The target is a DnaA N-terminal domain-containing protein from Clostridiaceae.

Target sequence: MDFYTESLLNIPEEISEVPFTKMEERIKEELKEDFMKLKERVGEKYFEKYFNSLIRINKHEKDLLIITSSESYRSIIMREFFNHIKEVFNVNNIIIAKQ

Starting nanobody binder, numbered sequentially: QLQLVESGGGLVQAGGSLRLSCTASGFSPVYGWFRQGPGKEREFVASIDWLLDETYYADSVKGRFTISRDNAKNTLYLQMNSLKSEDTAVYYCATTKGFGGDGISPEDYAYWGKGTRVTVSS

This is the structural model for those sequences.
């Protein structure tokens, strides 16, 4: 397992139990500007449903990891929001997984 | 580039039912039905935002019409029950471009089908 894969996939179990705190209130400071740009890009209602509900979002260099709560959300994010995320976060690769 | 094809229109007796279908060639978050009766302006009938699971209905059709969608087939439906002569119109399927709009104003809809005619006889 290389360093990037381990870095992106290391998710503490206790964080998966904080679905009541929306992501914009707990997102890492280095990602907040891009996260708020995404809000402007897709609009408040879609952002609240699909991105404030995220379990985790992590970035390492040009790679982004997104963990969501269900296969339905994972599929929708991959299909409908992938290019918007890629552009806003300025990343080359995105891994979108469910918890 | 997104294309919409309506079907299911026809002649039906007042009090009857009809189900319209609209098949889309691509994806958009909001789909709507509009209608235009003879000599009238196009009016909103119903819309669905399938990403938010929200539906909206014109007052004139609430309780009689039901909008729904089959995500796997990318097909939009309008179930029309208790039809009245004033429901006679050409029905248009439409969808938005991007994530803006309220899903009710026709100005928010960028892609339109050619329409399917519904005639309700007395």
């Amino acid at each position: 397992m290389d360093f990037y894969t381990e870095s992106l996939l290391n998710i503490p179990e206790e964080i998966s139990e904080v679905p009541f705190t929306k992501m914009e209130e707990r997102i890492k400071e280095e990602l907040k500007e891009d996260f708020m740009k995404l809000k402007e890009r897709v609009g408040e209602k879609y952002f609240e449903k699909y991105f404030n509900s995220l379990i985790r979002i992590n970035k390492h260099e040009k790679d982004l990891l997104i963990i969501t709560s269900s296969e339905s959300y994972r599929s929708i994010i991959m299909r409908e929001f992938f290019n918007h995320i890629k552009e806003v976060f300025n990343v080359n690769n995105i891994i979108i997984a469910k918890q | 580039q997104l294309q919409l094809v309506e079907s299911g229109g026809g002649l039906v007796q007042a009090g009857g039912s009809l189900r319209l279908s609209c098949t889309a060639s691509g994806f958009s978050p909001v789909y709507g039905w509009f209608r235009q009766g003879p000599g009238k302006e196009r009016e909103f009938v119903a819309s669905i935002d399938w990403l938010l699971d929200e539906t909206y209905y014109a007052d004139s059709v609430k309780g009689r019409f039901t909008i729904s969608r089959d995500n796997a087939k990318n097909t939009l439906y309008l179930q029309m029950n208790s039809l009245k002569s004033e429901d006679t119109a050409v029905y248009y399927c439409a969808t938005t471009k991007g994530f803006g709009g309220d899903g009710i104003s026709p100005e928010d809809y960028a892609y339109w089908g050619k329409g399917t005619r519904v005639t309700v006889s007395s």

All structures and effects described here are computed predictions, untested by experiment.

Round 1. The starting design is the first reference, the best design so far. Its Phe27 rests on target Glu80, and its Phe99 on target Val42, Tyr46, Phe81 and His84. Its Leu51 lies against target Tyr46 and Ile76, with backbone hydrogen bonds to Lys49 and Tyr50. Consider F27Y/L51E/F99L. Does it raise, lower or preserve binding?

Prediction: Lowers it sharply, and no reliable complex emerges. Putting a charge into Leu51's hydrophobic surroundings is a plausible cause, though the other substitutions may contribute.

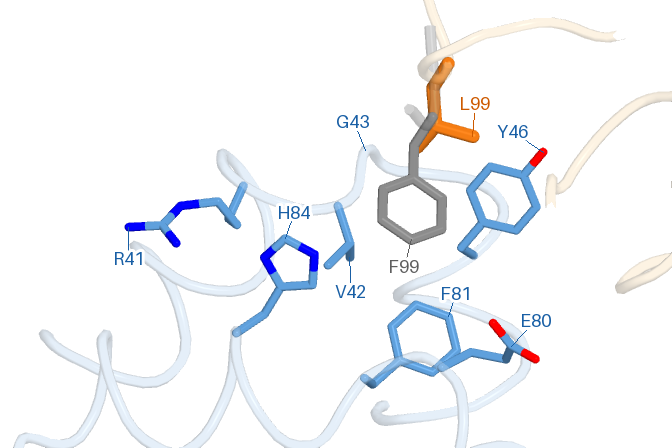
F99L, overlaid on the reference pose near target Val42, Tyr46 and Phe81, with the old side chain gray, the new one orange and target residues blue. Throughout, dashed lines are the polar contacts of just the one model drawn; the description keeps to bonds found in a majority of the models.

Round 2. L51I/Y56G/F99I changes the same two hydrophobic binder residues, Leu51 and Phe99, plus Tyr56, which grazes target Lys45. How well does the binder bind afterward?

Prediction: Probably far less well, with no dependable placement. Isoleucine branches closer to the backbone than leucine, so shape may matter at position 51.

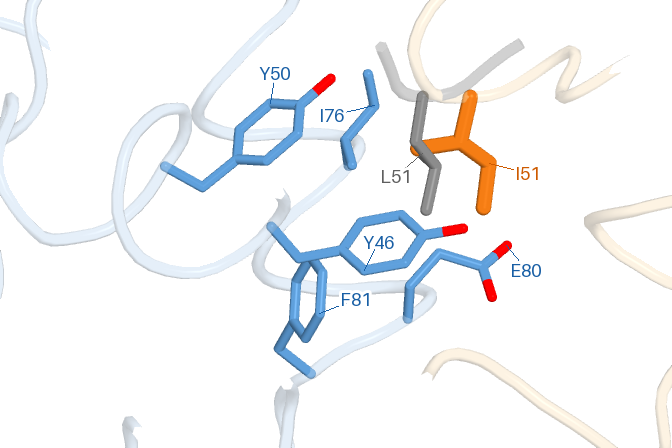
L51I among target Tyr46, Tyr50 and Ile76.

Round 3. Suppose L51F/D53F/F99H is introduced. Binder Leu51 and Phe99 both contact target Tyr46, while binder Asp53 forms a salt bridge with target Lys49. What happens to binding?

Prediction: It decreases greatly, and the binding mode is uncertain. Phenylalanine cannot keep the salt bridge, and histidine may be too polar for position 99.

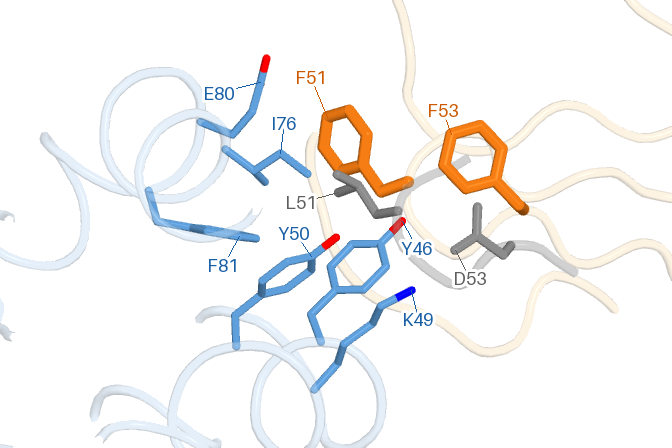
L51F/D53F near target Tyr46, Lys49 and Tyr50.

Round 4. L51F/D53A/F99R replaces those same binder partners of target Tyr46 and Lys49. Does it help or harm binding?

Prediction: Harms it badly, leaving no convincing complex. Alanine also gives up the salt bridge, and arginine probably suits the largely nonpolar patch around target Val42 and Phe81 poorly.

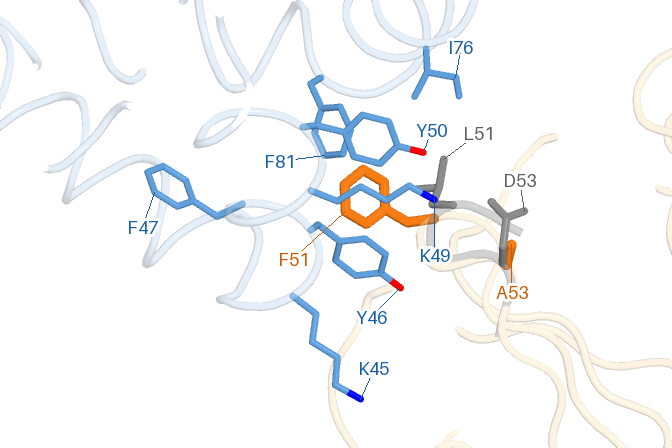
L51F/D53A, overlaid on the reference pose near target Tyr46, Lys49 and Tyr50.

Round 5. Binder Phe99 meets target Val42, Tyr46, Phe81 and His84, while binder Gly100 has no stable partner. Does F99I/G100A raise, lower or preserve binding?

Prediction: Roughly preserves it, so the reference stands. Ile99 keeps all those contacts except His84, and Ala100 makes no lasting one. Elsewhere, binder Phe27 and Leu51 gain contacts as Pro29 and Trp50 lose theirs. Position 99 apparently does not need an aromatic ring.

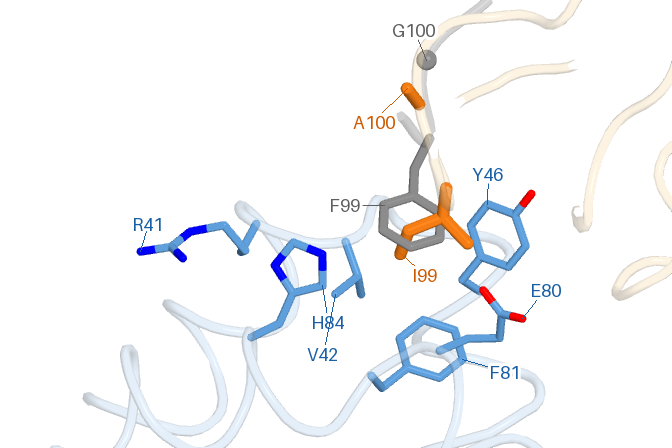
F99I/G100A beside target Val42, Tyr46, Phe81 and His84.

Round 6. Binder Leu52 lies along target Lys45, Tyr46 and Lys49, sharing Tyr46 with binder Leu51 and Phe99. After L51I/L52D/F99Y, how well does the binder bind?

Prediction: Probably much less well, with no clear docking position. Aspartate might seem a match for the lysines, but it likely sacrifices nonpolar packing against their carbon chains and the tyrosine ring. Its share of the loss is unknown.

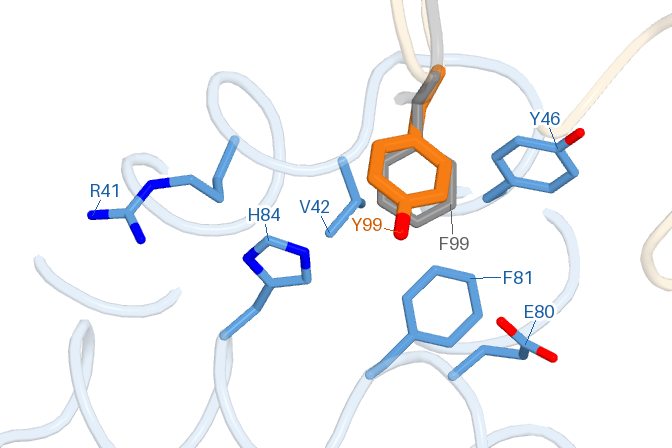
F99Y near target Val42, Tyr46 and Phe81.

Round 7. Binder Asp49 hydrogen-bonds to target Tyr46 and rests against it, alongside binder Leu51 and Leu52. What happens to binding with D49S/L51I/L52F?

Prediction: It falls steeply, and the binder cannot be placed reliably. Reshaping three neighbors of that tyrosine at once may spoil the fit around it.

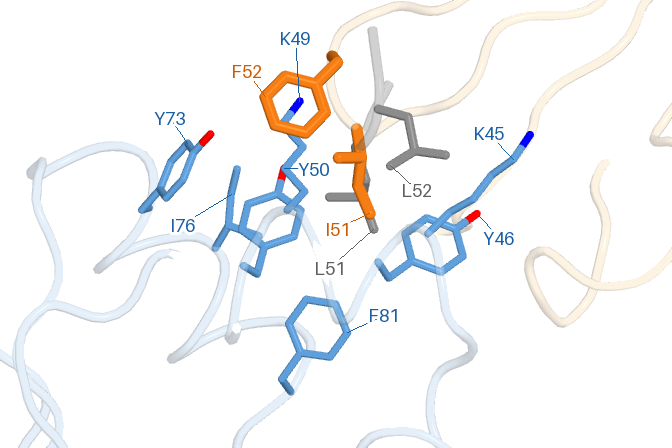
L51I/L52F, overlaid on the reference pose near target Lys45, Tyr46 and Tyr50.

Round 8. Binder Trp50 leans on target Glu80, and binder Phe99 covers target Val42, Tyr46, Phe81 and His84. Does W50T/F99I help or harm binding?

Prediction: Helps greatly, and this becomes the reference. Thr50 has no stable target contact, while Ile99 keeps Phe99's partners. Binder Leu51 gains target Glu80, binder Pro29 moves from target Tyr46 to Glu80, and binder Phe27 from target Glu80 to Arg79. Binder Leu52 loses target Lys49. Since F99I brings no gain alongside G100A, removing the bulky tryptophan may be what lets the loops settle, although W50T is never tried alone.

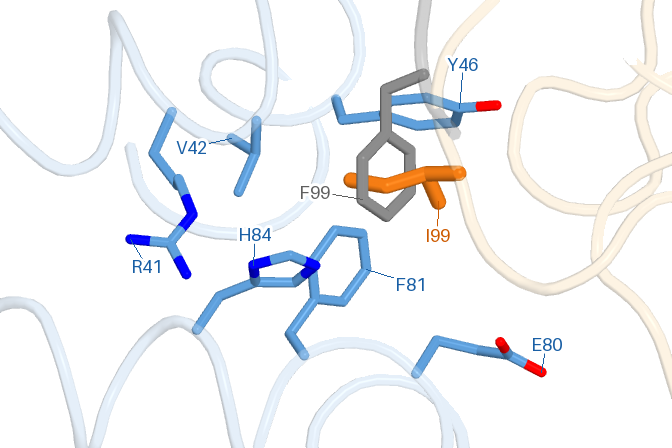
F99I against target Val42, Tyr46, Phe81 and His84.

Round 9. Consider G100A/G101L/P106I, at three binder positions without lasting target contacts. Does it raise, lower or preserve binding?

Prediction: Raises it, and all three substitutions join the reference. Ala100 makes a backbone hydrogen bond to target Tyr46, and Leu101 brushes target Val42 and Gly43. Binder Ile106 finds no partner, and Ile99 loses target His84. Replacing flexible glycines may steady the loop, though context seems to matter, since Ala100 lacks this bond in round 5.

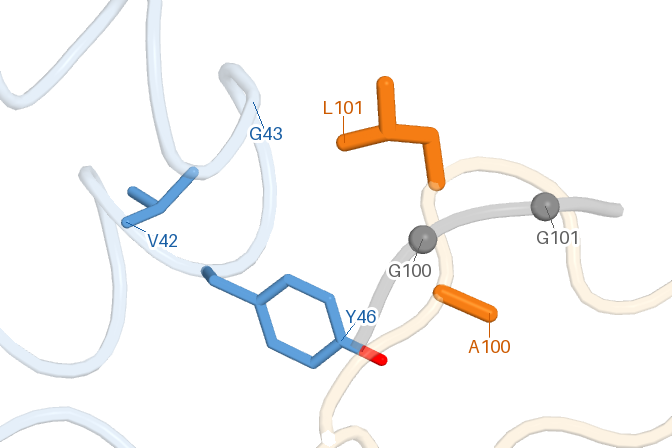
G100A/G101L beside target Val42, Gly43 and Tyr46.

Round 10. Binder Tyr56 only skims target Lys45, and binder Asp108 and Ala110 make no consistent contact. After Y56A/D108S/A110G, how well does the binder bind?

Prediction: Probably less well. None of the new residues engages the target. Binder Ala100 trades its bond to target Tyr46 for contact with Val42, binder Pro29 loses target Glu80, and binder Ile99 regains target His84. The cost may therefore come indirectly, through shifted loops.

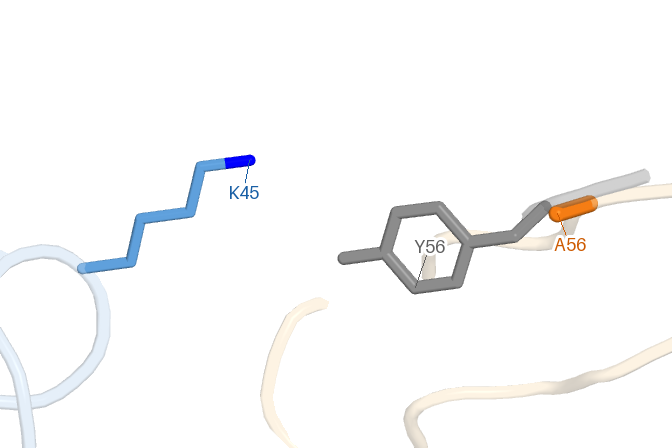
Y56A near target Lys45.

Round 11. Suppose S28G/Y31M/A110G is introduced, at binder positions that hold no steady contact with the target. What happens to binding?

Prediction: It increases, giving a new reference. The new residues also lack target partners, but binder Ile99 recovers target His84. The contacts do not otherwise explain the gain.

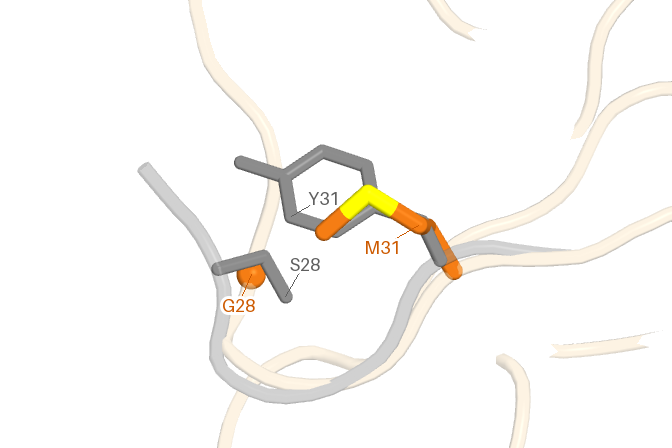
S28G/Y31M, with no target residue close enough to draw.

Round 12. D53E/Y56G/I99M alters the binder's salt bridge to target Lys49, its light touch on Lys45, and its packing against Val42, Tyr46, Phe81 and His84. Does it help or harm binding?

Prediction: Harms it. Met99 keeps the same partners, but Glu53 only grazes target Lys49, Gly56 makes no stable contact, and binder Leu51 loses target Phe81. The salt bridge seems to depend on side-chain length as well as charge.

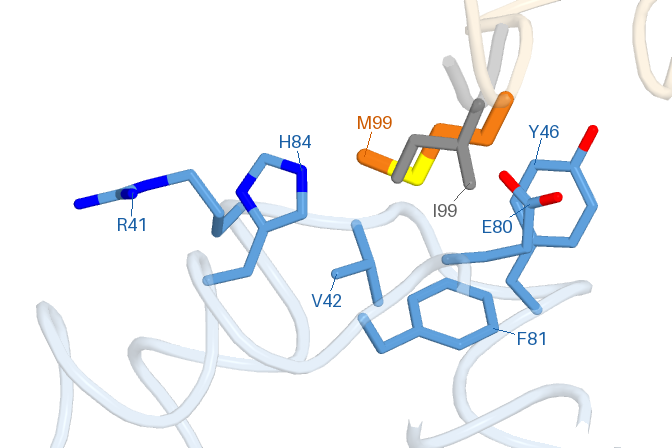
I99M among target Val42, Tyr46, Phe81 and His84.

Round 13. Target Tyr46 is brushed by binder Val30, hydrogen-bonded by binder Asp49 and, together with target Lys45, flanked by binder Leu52. Does V30L/D49L/L52W raise, lower or preserve binding?

Prediction: Lowers it severely, with no trustworthy complex. Leucine's side chain cannot supply the hydrogen bond, and the added bulk may crowd the tyrosine.

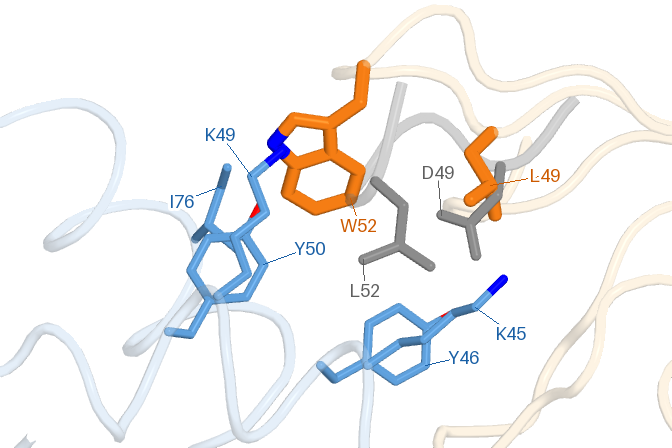
D49L/L52W, overlaid on the reference pose near target Lys45, Tyr46 and Lys49.

Round 14. Binder Leu51 now nestles among target Tyr46, Tyr50, Ile76, Glu80 and Phe81. Binder Tyr56 and Gly98 lightly touch target Lys45 and Glu80, respectively. After L51I/Y56D/G98K, how well does the binder bind?

Prediction: Probably far less well. Ile51 retains leucine's partners and backbone bonds, Lys98 still skims target Glu80, and Asp56 has no partner. However, binder Ile99 cedes target Val42 and His84 to binder Leu101, and binder Asp49 loses its packing against target Tyr46. The damage may lie in these neighboring shifts, which cannot be assigned to one substitution.

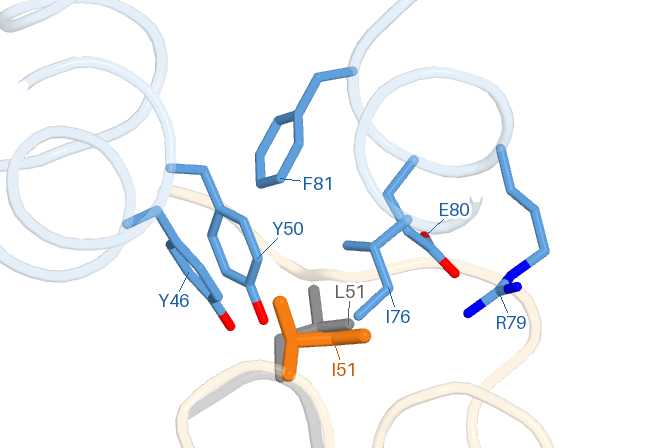
L51I among target Tyr46, Tyr50, Ile76, Glu80 and Phe81.

Round 15. Binder Leu52 rests on target Lys45 and Tyr46, binder Asp53 pairs with target Lys49, and binder Tyr56 grazes Lys45. What happens to binding with L52M/D53N/Y56N?

Prediction: It decreases. Met52 adds contact with target Lys49, but neutral Asn53 hardly reaches that lysine, and Asn56 has no partner. The salt bridge to target Lys45 passes from binder Glu54 to Asp49, and binder Ile99 loses target His84. The extra packing probably fails to repay the lost charge pair at position 53.

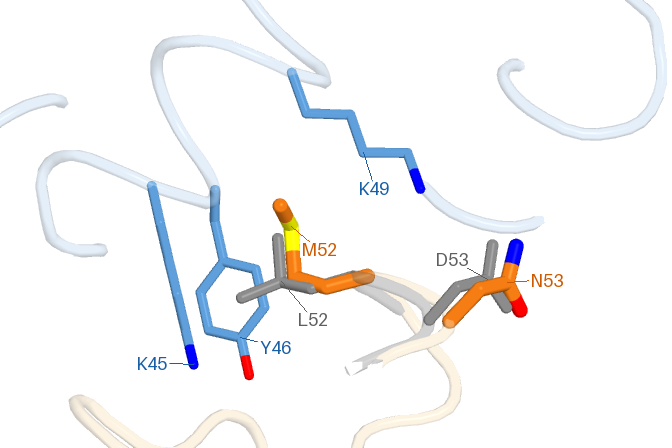
L52M/D53N beside target Lys45, Tyr46 and Lys49.

Round 16. Binder Pro29 contacts target Glu80, binder Leu52 contacts target Lys45 and Tyr46, and binder Glu54 forms a salt bridge with that lysine. Does P29E/L52Y/E54S help or harm binding?

Prediction: Harms it greatly, leaving the placement unresolved. Ser54 cannot form the salt bridge, Glu29 may repel target Glu80, and Tyr52 may be too large.

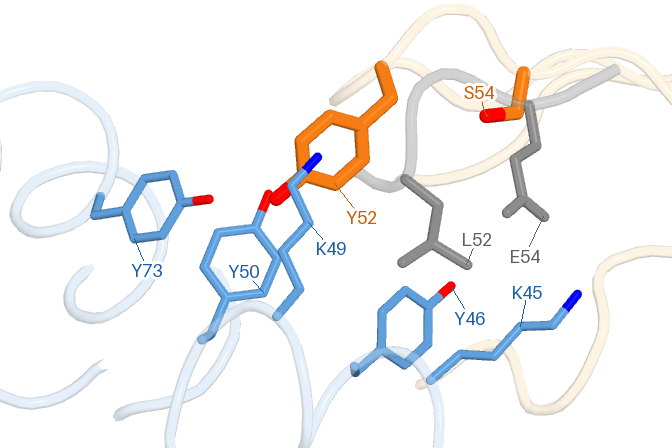
L52Y/E54S, overlaid on the reference pose near target Lys45, Tyr46 and Lys49.

Round 17. Binder Ile99 covers target Val42, Tyr46, Phe81 and His84, binder Ala100 has its backbone bond to that tyrosine, and binder Asp108 has no partner. Consider I99F/A100G/D108N. Does it raise, lower or preserve binding?

Prediction: Lowers it sharply. Phe99 keeps the same partners and Asn108 gains none, but Gly100 loses the bond and merely skims the target. Binder Pro29, Leu51 and Glu54 lose target Glu80, Ile76 and Lys45, respectively. A larger ring on a looser loop may unsettle the wider interface.

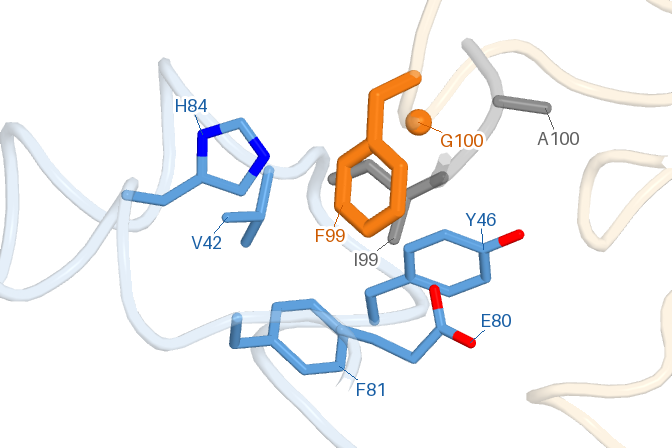
I99F/A100G near target Val42, Tyr46 and Phe81.

Round 18. Binder Leu51 sits between target Tyr46, Tyr50, Ile76, Glu80 and Phe81, while binder Tyr56 just reaches target Lys45. After L51F/Y56T, how well does the binder bind?

Prediction: Probably much less well, with no credible complex. Phenylalanine may overfill the site, consistent with rounds 3 and 4. Yet every variant replacing Tyr56 also fares worse, so the blame may be shared.

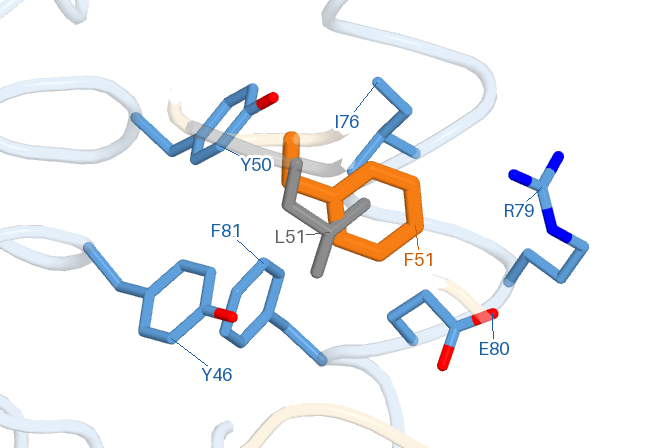
L51F among target Tyr46, Tyr50, Ile76 and Phe81.

Round 19. Binder Asp49 hydrogen-bonds to target Tyr46, and binder Glu54 pairs with target Lys45. Suppose D49L/E54D is introduced. What happens to binding?

Prediction: It drops steeply, and no reliable arrangement is found. Leu49 removes a hydrogen-bond acceptor, and the shorter Asp54 may fall short of the lysine.

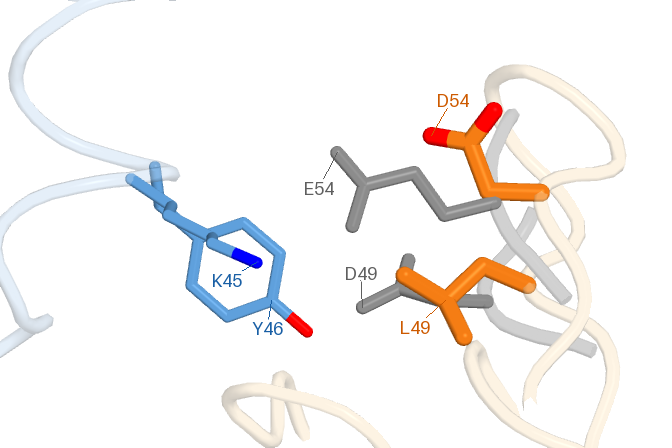
D49L/E54D, overlaid on the reference pose near target Lys45 and Tyr46.

The best design overall is the reference from round 11. It carries S28G/Y31M/W50T/F99I/G100A/G101L/P106I/A110G, has a confidently modelled interface, and is predicted to bind far better than the start.

Final sequence: QLQLVESGGGLVQAGGSLRLSCTASGFGPVMGWFRQGPGKEREFVASIDTLLDETYYADSVKGRFTISRDNAKNTLYLQMNSLKSEDTAVYYCATTKGIALDGISIEDYGYWGKGTRVTVSS

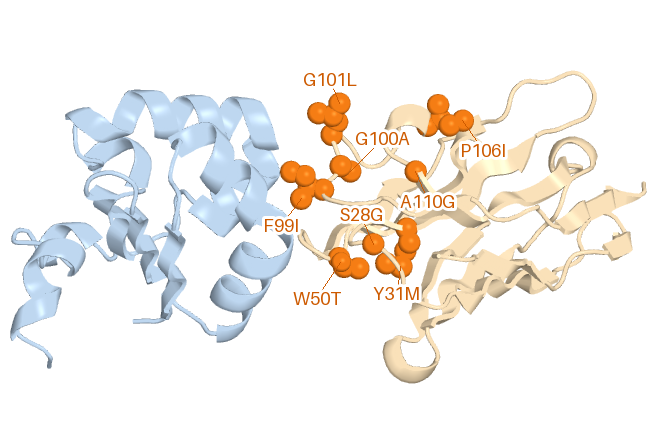
The final complex, with the target pale blue, the binder pale orange and side chains that differ from the start as orange spheres.

Against this target, the predictions favor medium-sized aliphatic side chains on the helical surface around Tyr46. Binder Leu51 fits among target Tyr46, Tyr50, Ile76, Glu80 and Phe81, with backbone bonds to Lys49 and Tyr50. Binder Ile99 covers target Val42, Tyr46, Phe81 and His84. At the edges, binder Leu52 lies on target Lys45 and Tyr46, and binder Pro29 on target Glu80.

They also favor well-placed polar contacts: hydrogen bonds to target Tyr46 from binder Asp49 and the Ala100 backbone, and salt bridges from binder Asp53 and Glu54 to target Lys49 and Lys45, respectively. Threonine in place of binder Trp50 accompanies the largest predicted gain.

The predictions disfavor replacing binder Leu51 or Tyr56, placing aromatic bulk at position 52, putting charge at positions 51, 52 or 99, and neutralizing or resizing the acids at 49, 53 and 54. Because the substitutions come in groups, each preference for a single position remains an inference.